Biochemist: The target is a phage major tail protein, or possibly one domain of it: MAEERSEITPATAIKVTPTSGTVEKGKTTTLTVSFEPESATDKTFRAVSADPSTGTIAVKDMVITVTGVKAGKVSIPVISGNGQFATVAEVTVTEAGAAG

The starting binder is this nanobody: AVQLQASGGGFVQPGGSLRLSCAASGFTIYNKAVGWFRQAPGKEREFVSAILAILDYSYYADSVKGRFTISRDNSKNTVYLQMNSLRAEDTATYYCAATDLHGINIRRPEEYDYWGQGTQVTVSS

Co-folded model of the target and the binder:
Amino acid sequence: MAEERSEITPATAIKVTPTSGTVEKGKTTTLTVSFEPESATDKTFRAVSADPSTGTIAVKDMVITVTGVKAGKVSIPVISGNGQFATVAEVTVTEAGAAG
Amino acid sequence: AVQLQASGGGFVQPGGSLRLSCAASGFTIYNKAVGWFRQAPGKEREFVSAILAILDYSYYADSVKGRFTISRDNSKNTVYLQMNSLRAEDTATYYCAATDLHGINIRRPEEYDYWGQGTQVTVSS
């Protein structure tokens, strides 16, 4: 039963998509974390908001939900659970009703 | 321009300690990956340690875990490698390197864009 997989498929990269995006203050947008190859065995990762006063995050499965708090830019760095791969996305928070 | 300066190497007895410094100019160490690599004569450059300050994360090669500590001083824009319990196998030229977080493998030297000159560490009785 518990011996379905004895093989480790090492990741060769971590990605976050999109690498840049926008969100209106008080709204949310999502970032998706993925690994290369997609068959990689260990898909654990850590993500943080570099400035929670500008934008906060919540992580569920492979999705990072970013909530806009204050107009400005915030980086969302991501590192694989084994610490080998790192990437970053940037989210720009806009004021409500800033569309032209 | 981005510049890195590694220093602090020297001769030490087995079991001794050294602290290496990597001073950076042209960028802030906070938003880069900064790594230490080493190369002994006739061998390939190997990963030693890296710090990703924005993630509050430090990573070590298995061969140095528990003996080496990577750290930073943001006011001096400098990364340090404290090397304790040194062994003959630690003898090498040590290099610091830096790069942006663009989906990198922090253990691979070819992923790093900027390199300092090396500093020699020799461990011998």

How does it sit on the target?

Structural biologist: It has no reliably predicted position. All structures and binding outcomes here are computed, and none is measured. Residues are numbered sequentially along each chain, not by an antibody scheme. Mutations are always in the nanobody, and each mutant is compared with the reference, the best design so far.

Biochemist: Evaluate the effect on affinity of tryptophan in place of Leu101, in CDR3.

Structural biologist: Predicted affinity decreases. Tryptophan is much bulkier than leucine, but neither design docks reliably, so no particular clash can be blamed.

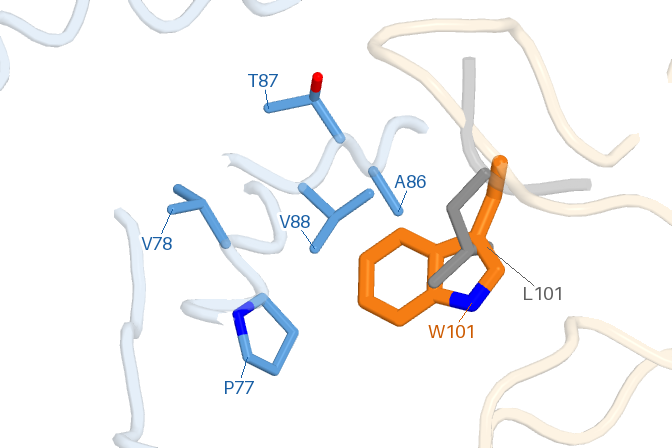
Tryptophan in place of Leu101 near target Pro77, Thr87 and Val88, with the old side chain gray, the new one orange and target residues blue. Only one of the repeated predictions is pictured each time, with dashes for its possible hydrogen bonds; the text follows the consensus of the predictions, so the two can differ.

Biochemist: Does binding get worse or better with leucine in place of Tyr57, in CDR2, and methionine in place of Gly103, in CDR3?

Structural biologist: Worse, the prediction suggests. One mutation removes an aromatic ring and its hydroxyl, and the other adds bulk at a flexible position. The placement stays uncertain, and either could be responsible.

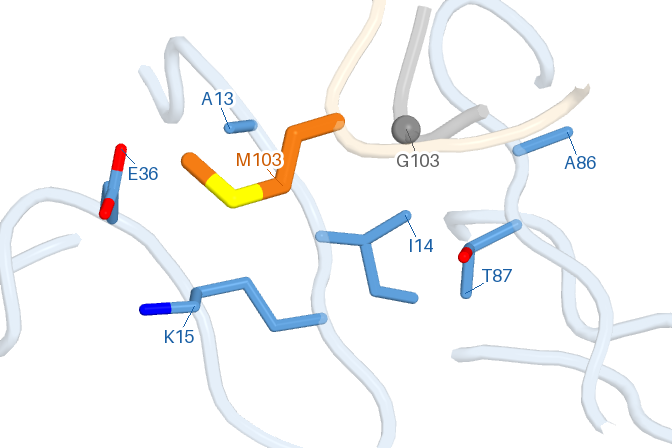
Methionine in place of Gly103, with target Ile14, Ala86 and Thr87.

Biochemist: Do phenylalanine in place of Tyr57 and threonine in place of Leu101 leave affinity intact?

Structural biologist: No, predicted affinity drops. Position 57 loses its hydroxyl while 101 becomes smaller and more polar, but there are no dependable contacts to show which matters.

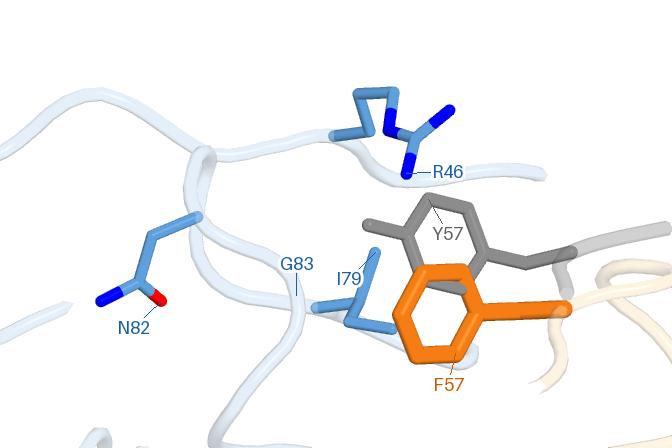
Phenylalanine in place of Tyr57, with target Arg46, Ile79 and Gly83.

Biochemist: With threonine in place of Gly103 and glycine in place of Ile106, both in CDR3, is the mutant a stronger or weaker binder than the reference?

Structural biologist: Weaker, as modelled, and still without a settled position. The loop probably stiffens at one point and loosens at another, where it also loses a hydrophobic side chain.

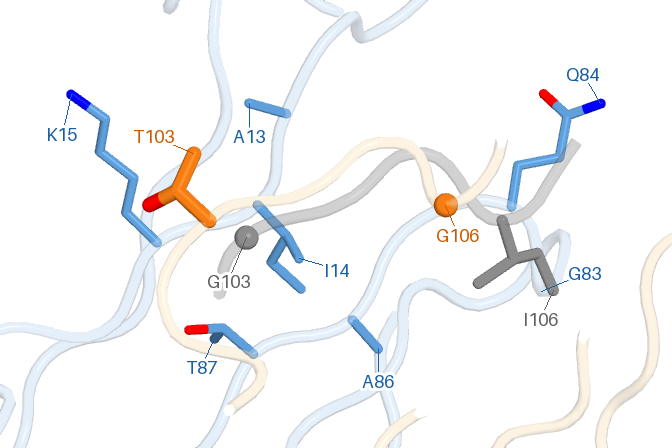
Threonine in place of Gly103 and glycine in place of Ile106, with target Gln84, Ala86 and Thr87.

Biochemist: Evaluate asparagine in place of Ile106.

Structural biologist: There is no discernible effect on predicted affinity, so isoleucine stays. With the docking unresolved, tolerance of a polar amide says little about this position.

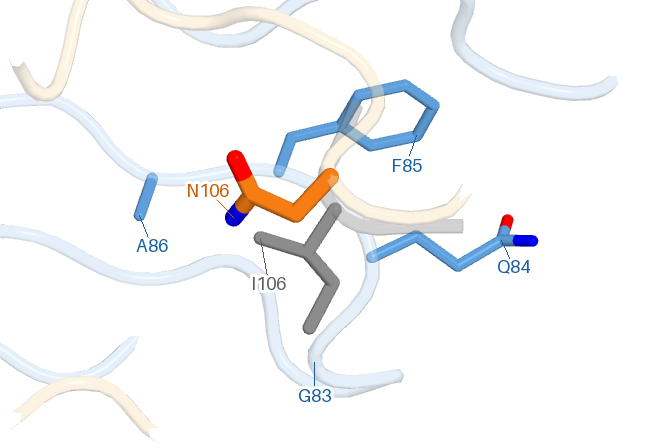
Asparagine in place of Ile106, with target Gln84, Phe85 and Ala86.

Biochemist: Is binding worse or better with aspartate in place of Leu52, in CDR2, and threonine in place of Ile106?

Structural biologist: Most likely worse, by the prediction. Trading two hydrophobic side chains for a charged and a polar one may cost packing, though no trustworthy pose supports that guess.

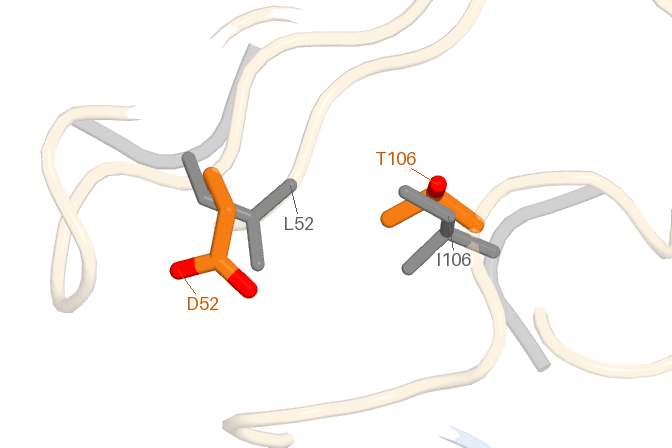
Aspartate in place of Leu52 and threonine in place of Ile106, with the old binder laid onto the new pose.

Biochemist: Is affinity preserved with phenylalanine in place of Tyr57 and aspartate in place of Leu101?

Structural biologist: No, computed affinity drops, and the placement remains unclear. Large, polar and charged replacements for Leu101 have all appeared in poorer mutants, although only tryptophan appears alone.

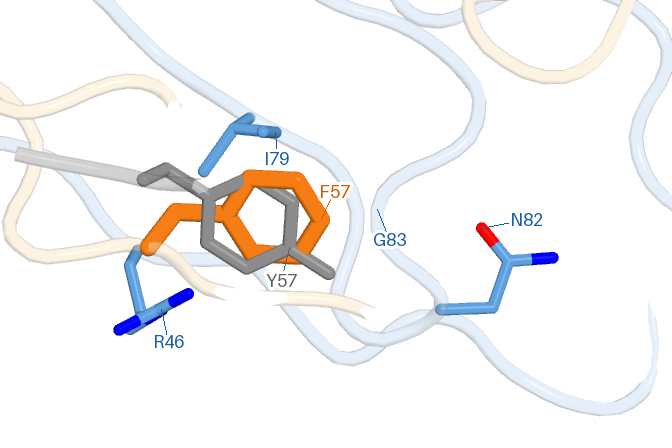
Phenylalanine in place of Tyr57, with target Ile79, Asn82 and Gly83.

Biochemist: Does valine in place of Gly103 make a stronger or weaker binder?

Structural biologist: A weaker one is predicted, again with no firm pose. This isolates position 103 and agrees with the methionine and threonine mutants, suggesting that the loop needs glycine's small size or backbone freedom.

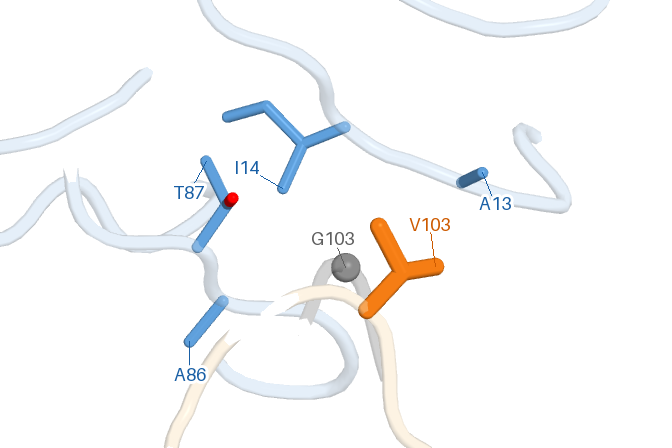
Valine in place of Gly103, with target Ile14, Ala86 and Thr87.

Biochemist: Evaluate the effect of valine in place of Thr99, in CDR3.

Structural biologist: Predicted affinity increases, and this mutant becomes the reference. The nanobody now takes a definite position, yet Val99 makes no consistent contact with the target. Exchanging a hydroxyl for a methyl may help organize the loop, but the contacts do not explain the gain.

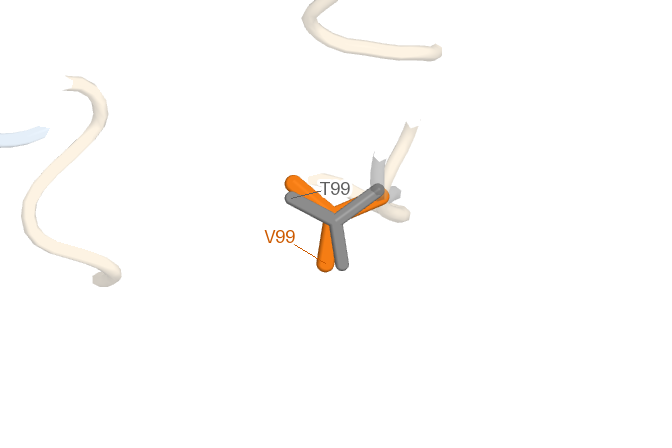
Valine in place of Thr99, with no target residue near enough to be drawn.

Biochemist: In CDR2, Ile54 rests against target Ala50 and Pro77. Does binding get worse or better with valine in its place?

Structural biologist: Better, according to the prediction, and Val54 is kept. Of those two partners it retains Pro77. Binder Asn31 gains packing against target Val88, while binder Tyr57 and Arg107 lose theirs against target Arg46 and Gln84, respectively. The shorter side chain may let the nanobody settle differently.

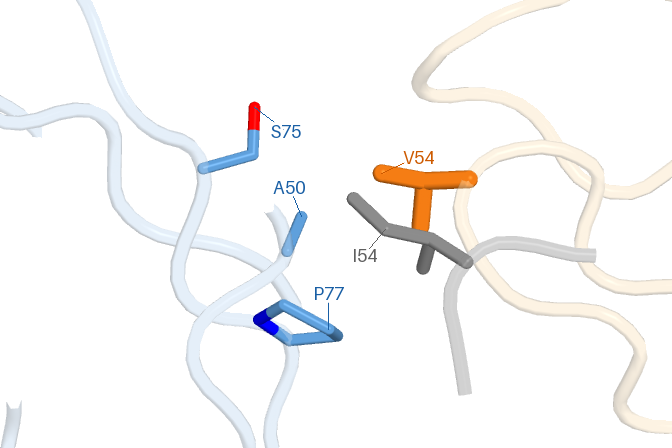
Valine in place of Ile54, with target Ala50, Ser75 and Pro77.

Biochemist: Consider lysine in place of Tyr59, in CDR2, and glycine in place of Arg107, in CDR3. The tyrosine lies against target Gly83 and hydrogen-bonds to its backbone, while the arginine has no steady partner on the target. Is affinity left intact?

Structural biologist: Predicted affinity actually increases greatly, and both mutations enter the reference. Lys59 hydrogen-bonds to target Gln84, which Gly107 just brushes. The backbone of binder Leu55 gains a hydrogen bond to target Arg46, binder Tyr57 gains one to the target's Gly83 backbone, and binder Val54 reaches target Ala50. Binder Asn31 loses its contacts with target Ser75 and Val88, and binder Leu52 its packing against target Ile79. Removing bulk may seat CDR2 better, but neither mutation can take sole credit.

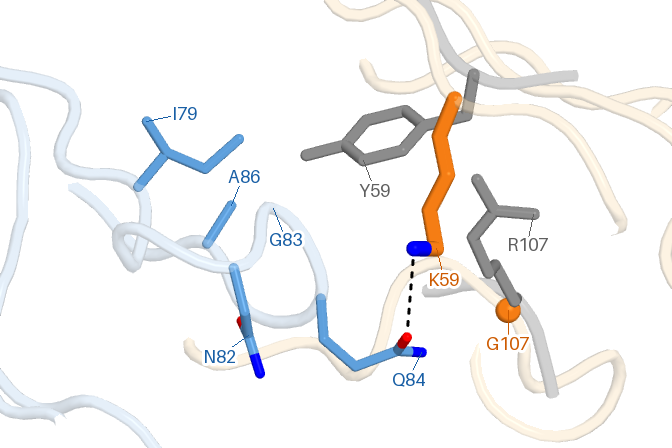
Lysine in place of Tyr59 and glycine in place of Arg107, with target Asn82, Gly83 and Gln84.

Biochemist: Take phenylalanine in place of Tyr30, in CDR1, and asparagine in place of Ser58, in CDR2. The tyrosine grazes target Ala50, and the serine has no lasting target contact. Stronger or weaker than the reference?

Structural biologist: Stronger, as modelled, so both are carried forward. Phe30 still only grazes that alanine, and Asn58 finds no steady target partner, so the contacts leave this improvement unexplained.

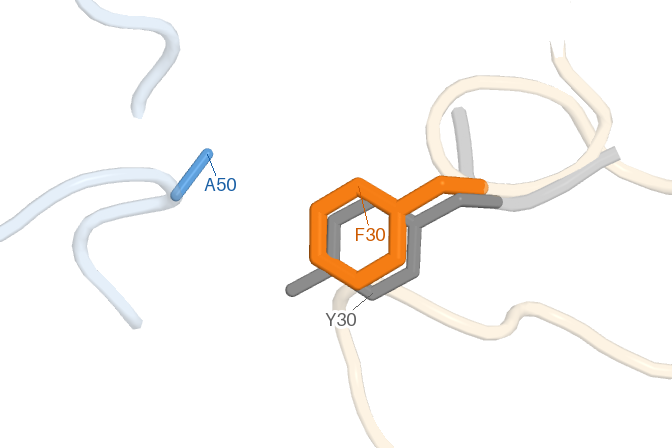
Phenylalanine in place of Tyr30, with target Ala50.

Biochemist: Evaluate glutamate in place of Tyr57 together with asparagine in place of Ile104, in CDR3. The tyrosine packs against target Ile79 and Gly83 and bonds to the latter's backbone. The isoleucine lies against target Ala86, their backbones hydrogen-bonded.

Structural biologist: Predicted affinity decreases sharply. Glu57 forms a salt bridge with target Arg46, but Asn104 only skims target Ala13 and Gln84 through Ala86. Binder Leu55 and Gly103 lose their backbone hydrogen bonds to target Arg46 and Thr87, respectively. Apparently the salt bridge and new packing by binder Phe30, Leu52 and Leu101 cannot replace the lost bonds and hydrophobic contacts.

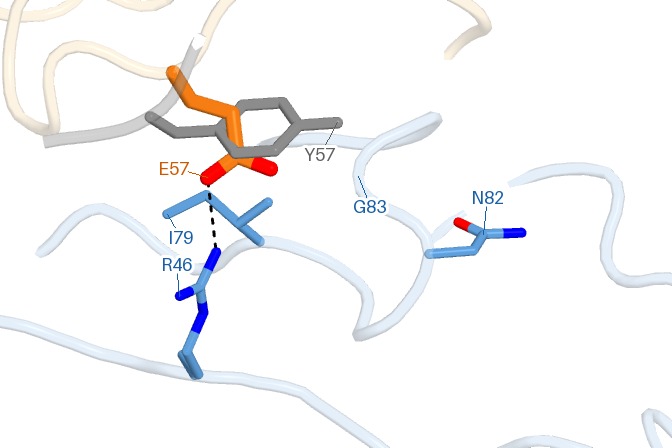
Glutamate in place of Tyr57, with target Arg46, Ile79 and Gly83.

Biochemist: In the current reference, Lys59 only lightly touches target Asn82, Gly83 and Gln84. Is binding worse or better with glutamine in its place?

Structural biologist: Far worse, the prediction indicates. Gln59 hydrogen-bonds to the backbone of target Asn82, while binder Tyr57 loses its bond to target Gly83. Lysine's charge or reach may help maintain the local arrangement, despite its faint direct contacts.

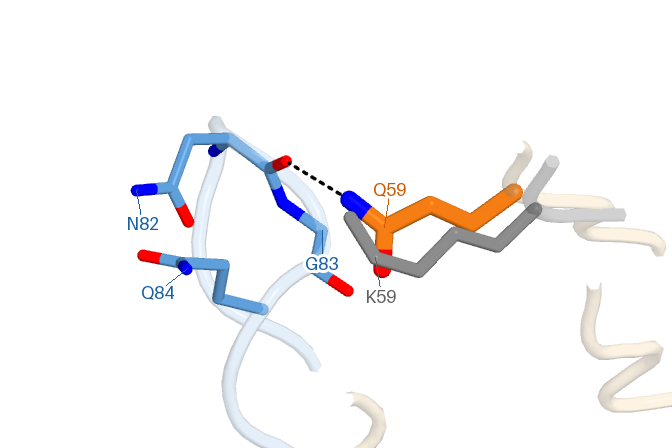
Glutamine in place of Lys59, with target Asn82, Gly83 and Gln84.

Biochemist: Do leucine in place of Phe30, which brushes target Ala50, and threonine in place of Ile104, which pairs with target Ala86, leave affinity intact?

Structural biologist: No, computed affinity drops steeply. Leu30 has no stable target contact, and Thr104 hardly reaches target Gln84 through Ala86. Binder Leu101 gains packing against that alanine but loses its backbone bond with target Val88, and binder Tyr57 loses its bond to target Gly83. Both polar replacements for Ile104 accompany disrupted backbone pairing, suggesting a need for a hydrophobic side chain, though neither is isolated.

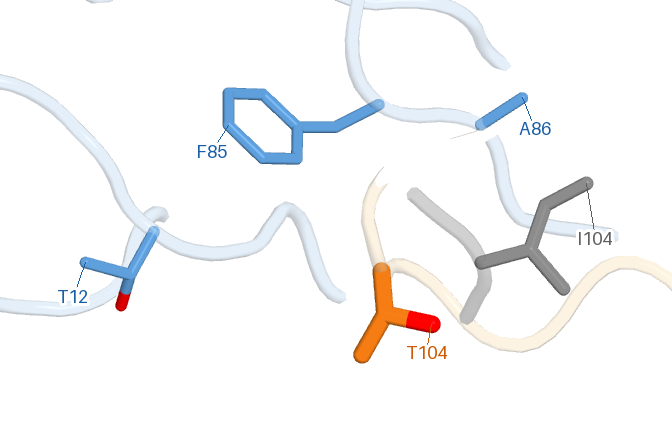
Threonine in place of Ile104, with target Thr12, Phe85 and Ala86.

Biochemist: Take isoleucine in place of Val54, which contacts target Ala50 and Pro77, and alanine in place of Tyr57, which holds target Ile79 and Gly83. Stronger or weaker?

Structural biologist: Weaker, by the prediction. Ile54 keeps the same partners, but Ala57 makes only glancing contact with target Arg46 and Ile79. Binder Lys59 gains a hydrogen bond to the target's Asn82 backbone and packing against its Gly83. Losing the tyrosine is a plausible cost, although isoleucine at 54 has already fared worse than valine.

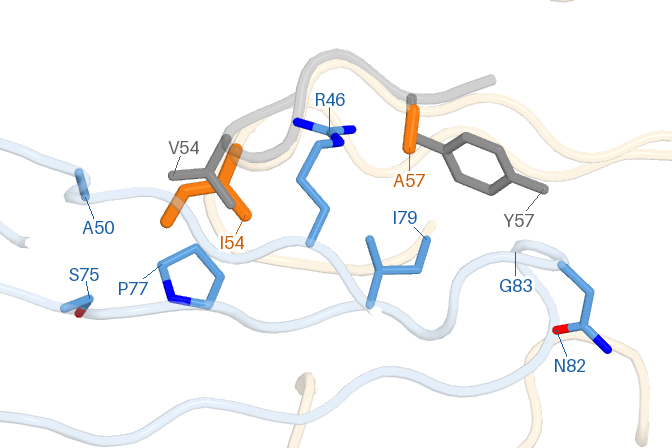
Isoleucine in place of Val54 and alanine in place of Tyr57, with target Ala50, Pro77, Ile79 and Gly83.

Biochemist: Evaluate tyrosine in place of Lys59 with valine in place of Ile106. The lysine skims target Asn82 through Gln84, while the isoleucine packs against that glutamine and pairs with its backbone.

Structural biologist: Predicted affinity decreases greatly, and the nanobody no longer docks reliably, leaving no new contacts to interpret. The result fits a preference for lysine at 59, but shortening residue 106 may contribute.

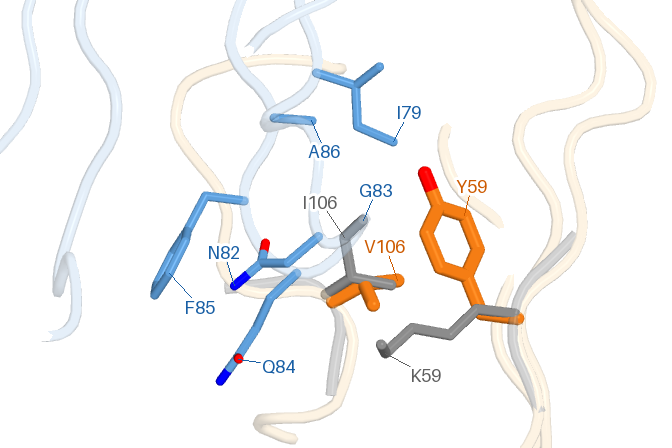
Tyrosine in place of Lys59 and valine in place of Ile106, laid onto the earlier design's pose, with target Asn82, Gly83 and Gln84.

Biochemist: Which design is best overall?

Structural biologist: The one carrying Phe30, Val54, Asn58, Lys59, Val99 and Gly107. It is predicted to bind far better than the start, with a confidently modelled interface. Its sequence is: AVQLQASGGGFVQPGGSLRLSCAASGFTIFNKAVGWFRQAPGKEREFVSAILAVLDYNKYADSVKGRFTISRDNSKNTVYLQMNSLRAEDTATYYCAAVDLHGINIGRPEEYDYWGQGTQVTVSS

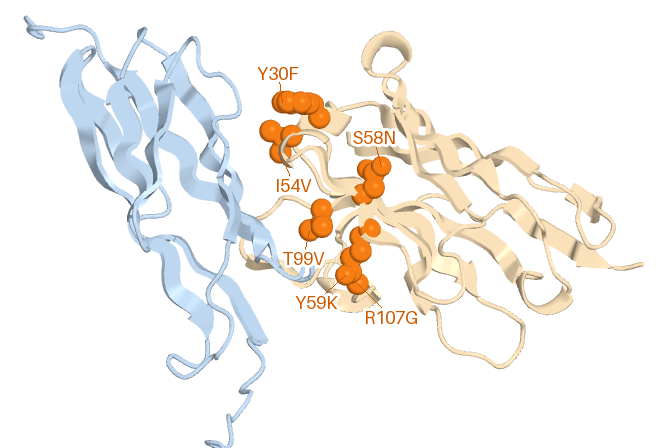
The whole final complex, with the target pale blue, the binder pale orange and side chains that differ from the start as orange spheres.

Biochemist: What does this target want from a binder?

Structural biologist: The predictions favor a CDR3 that runs alongside target Gln84 through Val88, much like an added strand. Binder Leu101 pairs backbones with target Val88, binder Gly103 and Ile104 with target Ala86, and binder Ile106 with target Gln84. Binder His102 and Asn105 add packing along that stretch. Glycine is favored at 103 and, with less direct evidence, aliphatic side chains at 101, 104 and perhaps 106.

CDR2 covers a largely hydrophobic patch. Valine suits position 54, against target Ala50 and Pro77. Binder Leu55 lies across target Val48 and Pro77 through Ile79, and bonds through its backbone to target Arg46. Tyrosine at 57 offers both packing against target Ile79 and a hydrogen bond to target Gly83.

The predictions also favor Val99 and Lys59 in the binder, despite little or no direct contact. They disfavor adding a side chain at 103, making 104 polar or replacing Tyr57, though the last two occur only alongside other mutations. A new salt bridge or hydrogen bond appears to be a poor trade when existing bonds to the target's backbone are lost.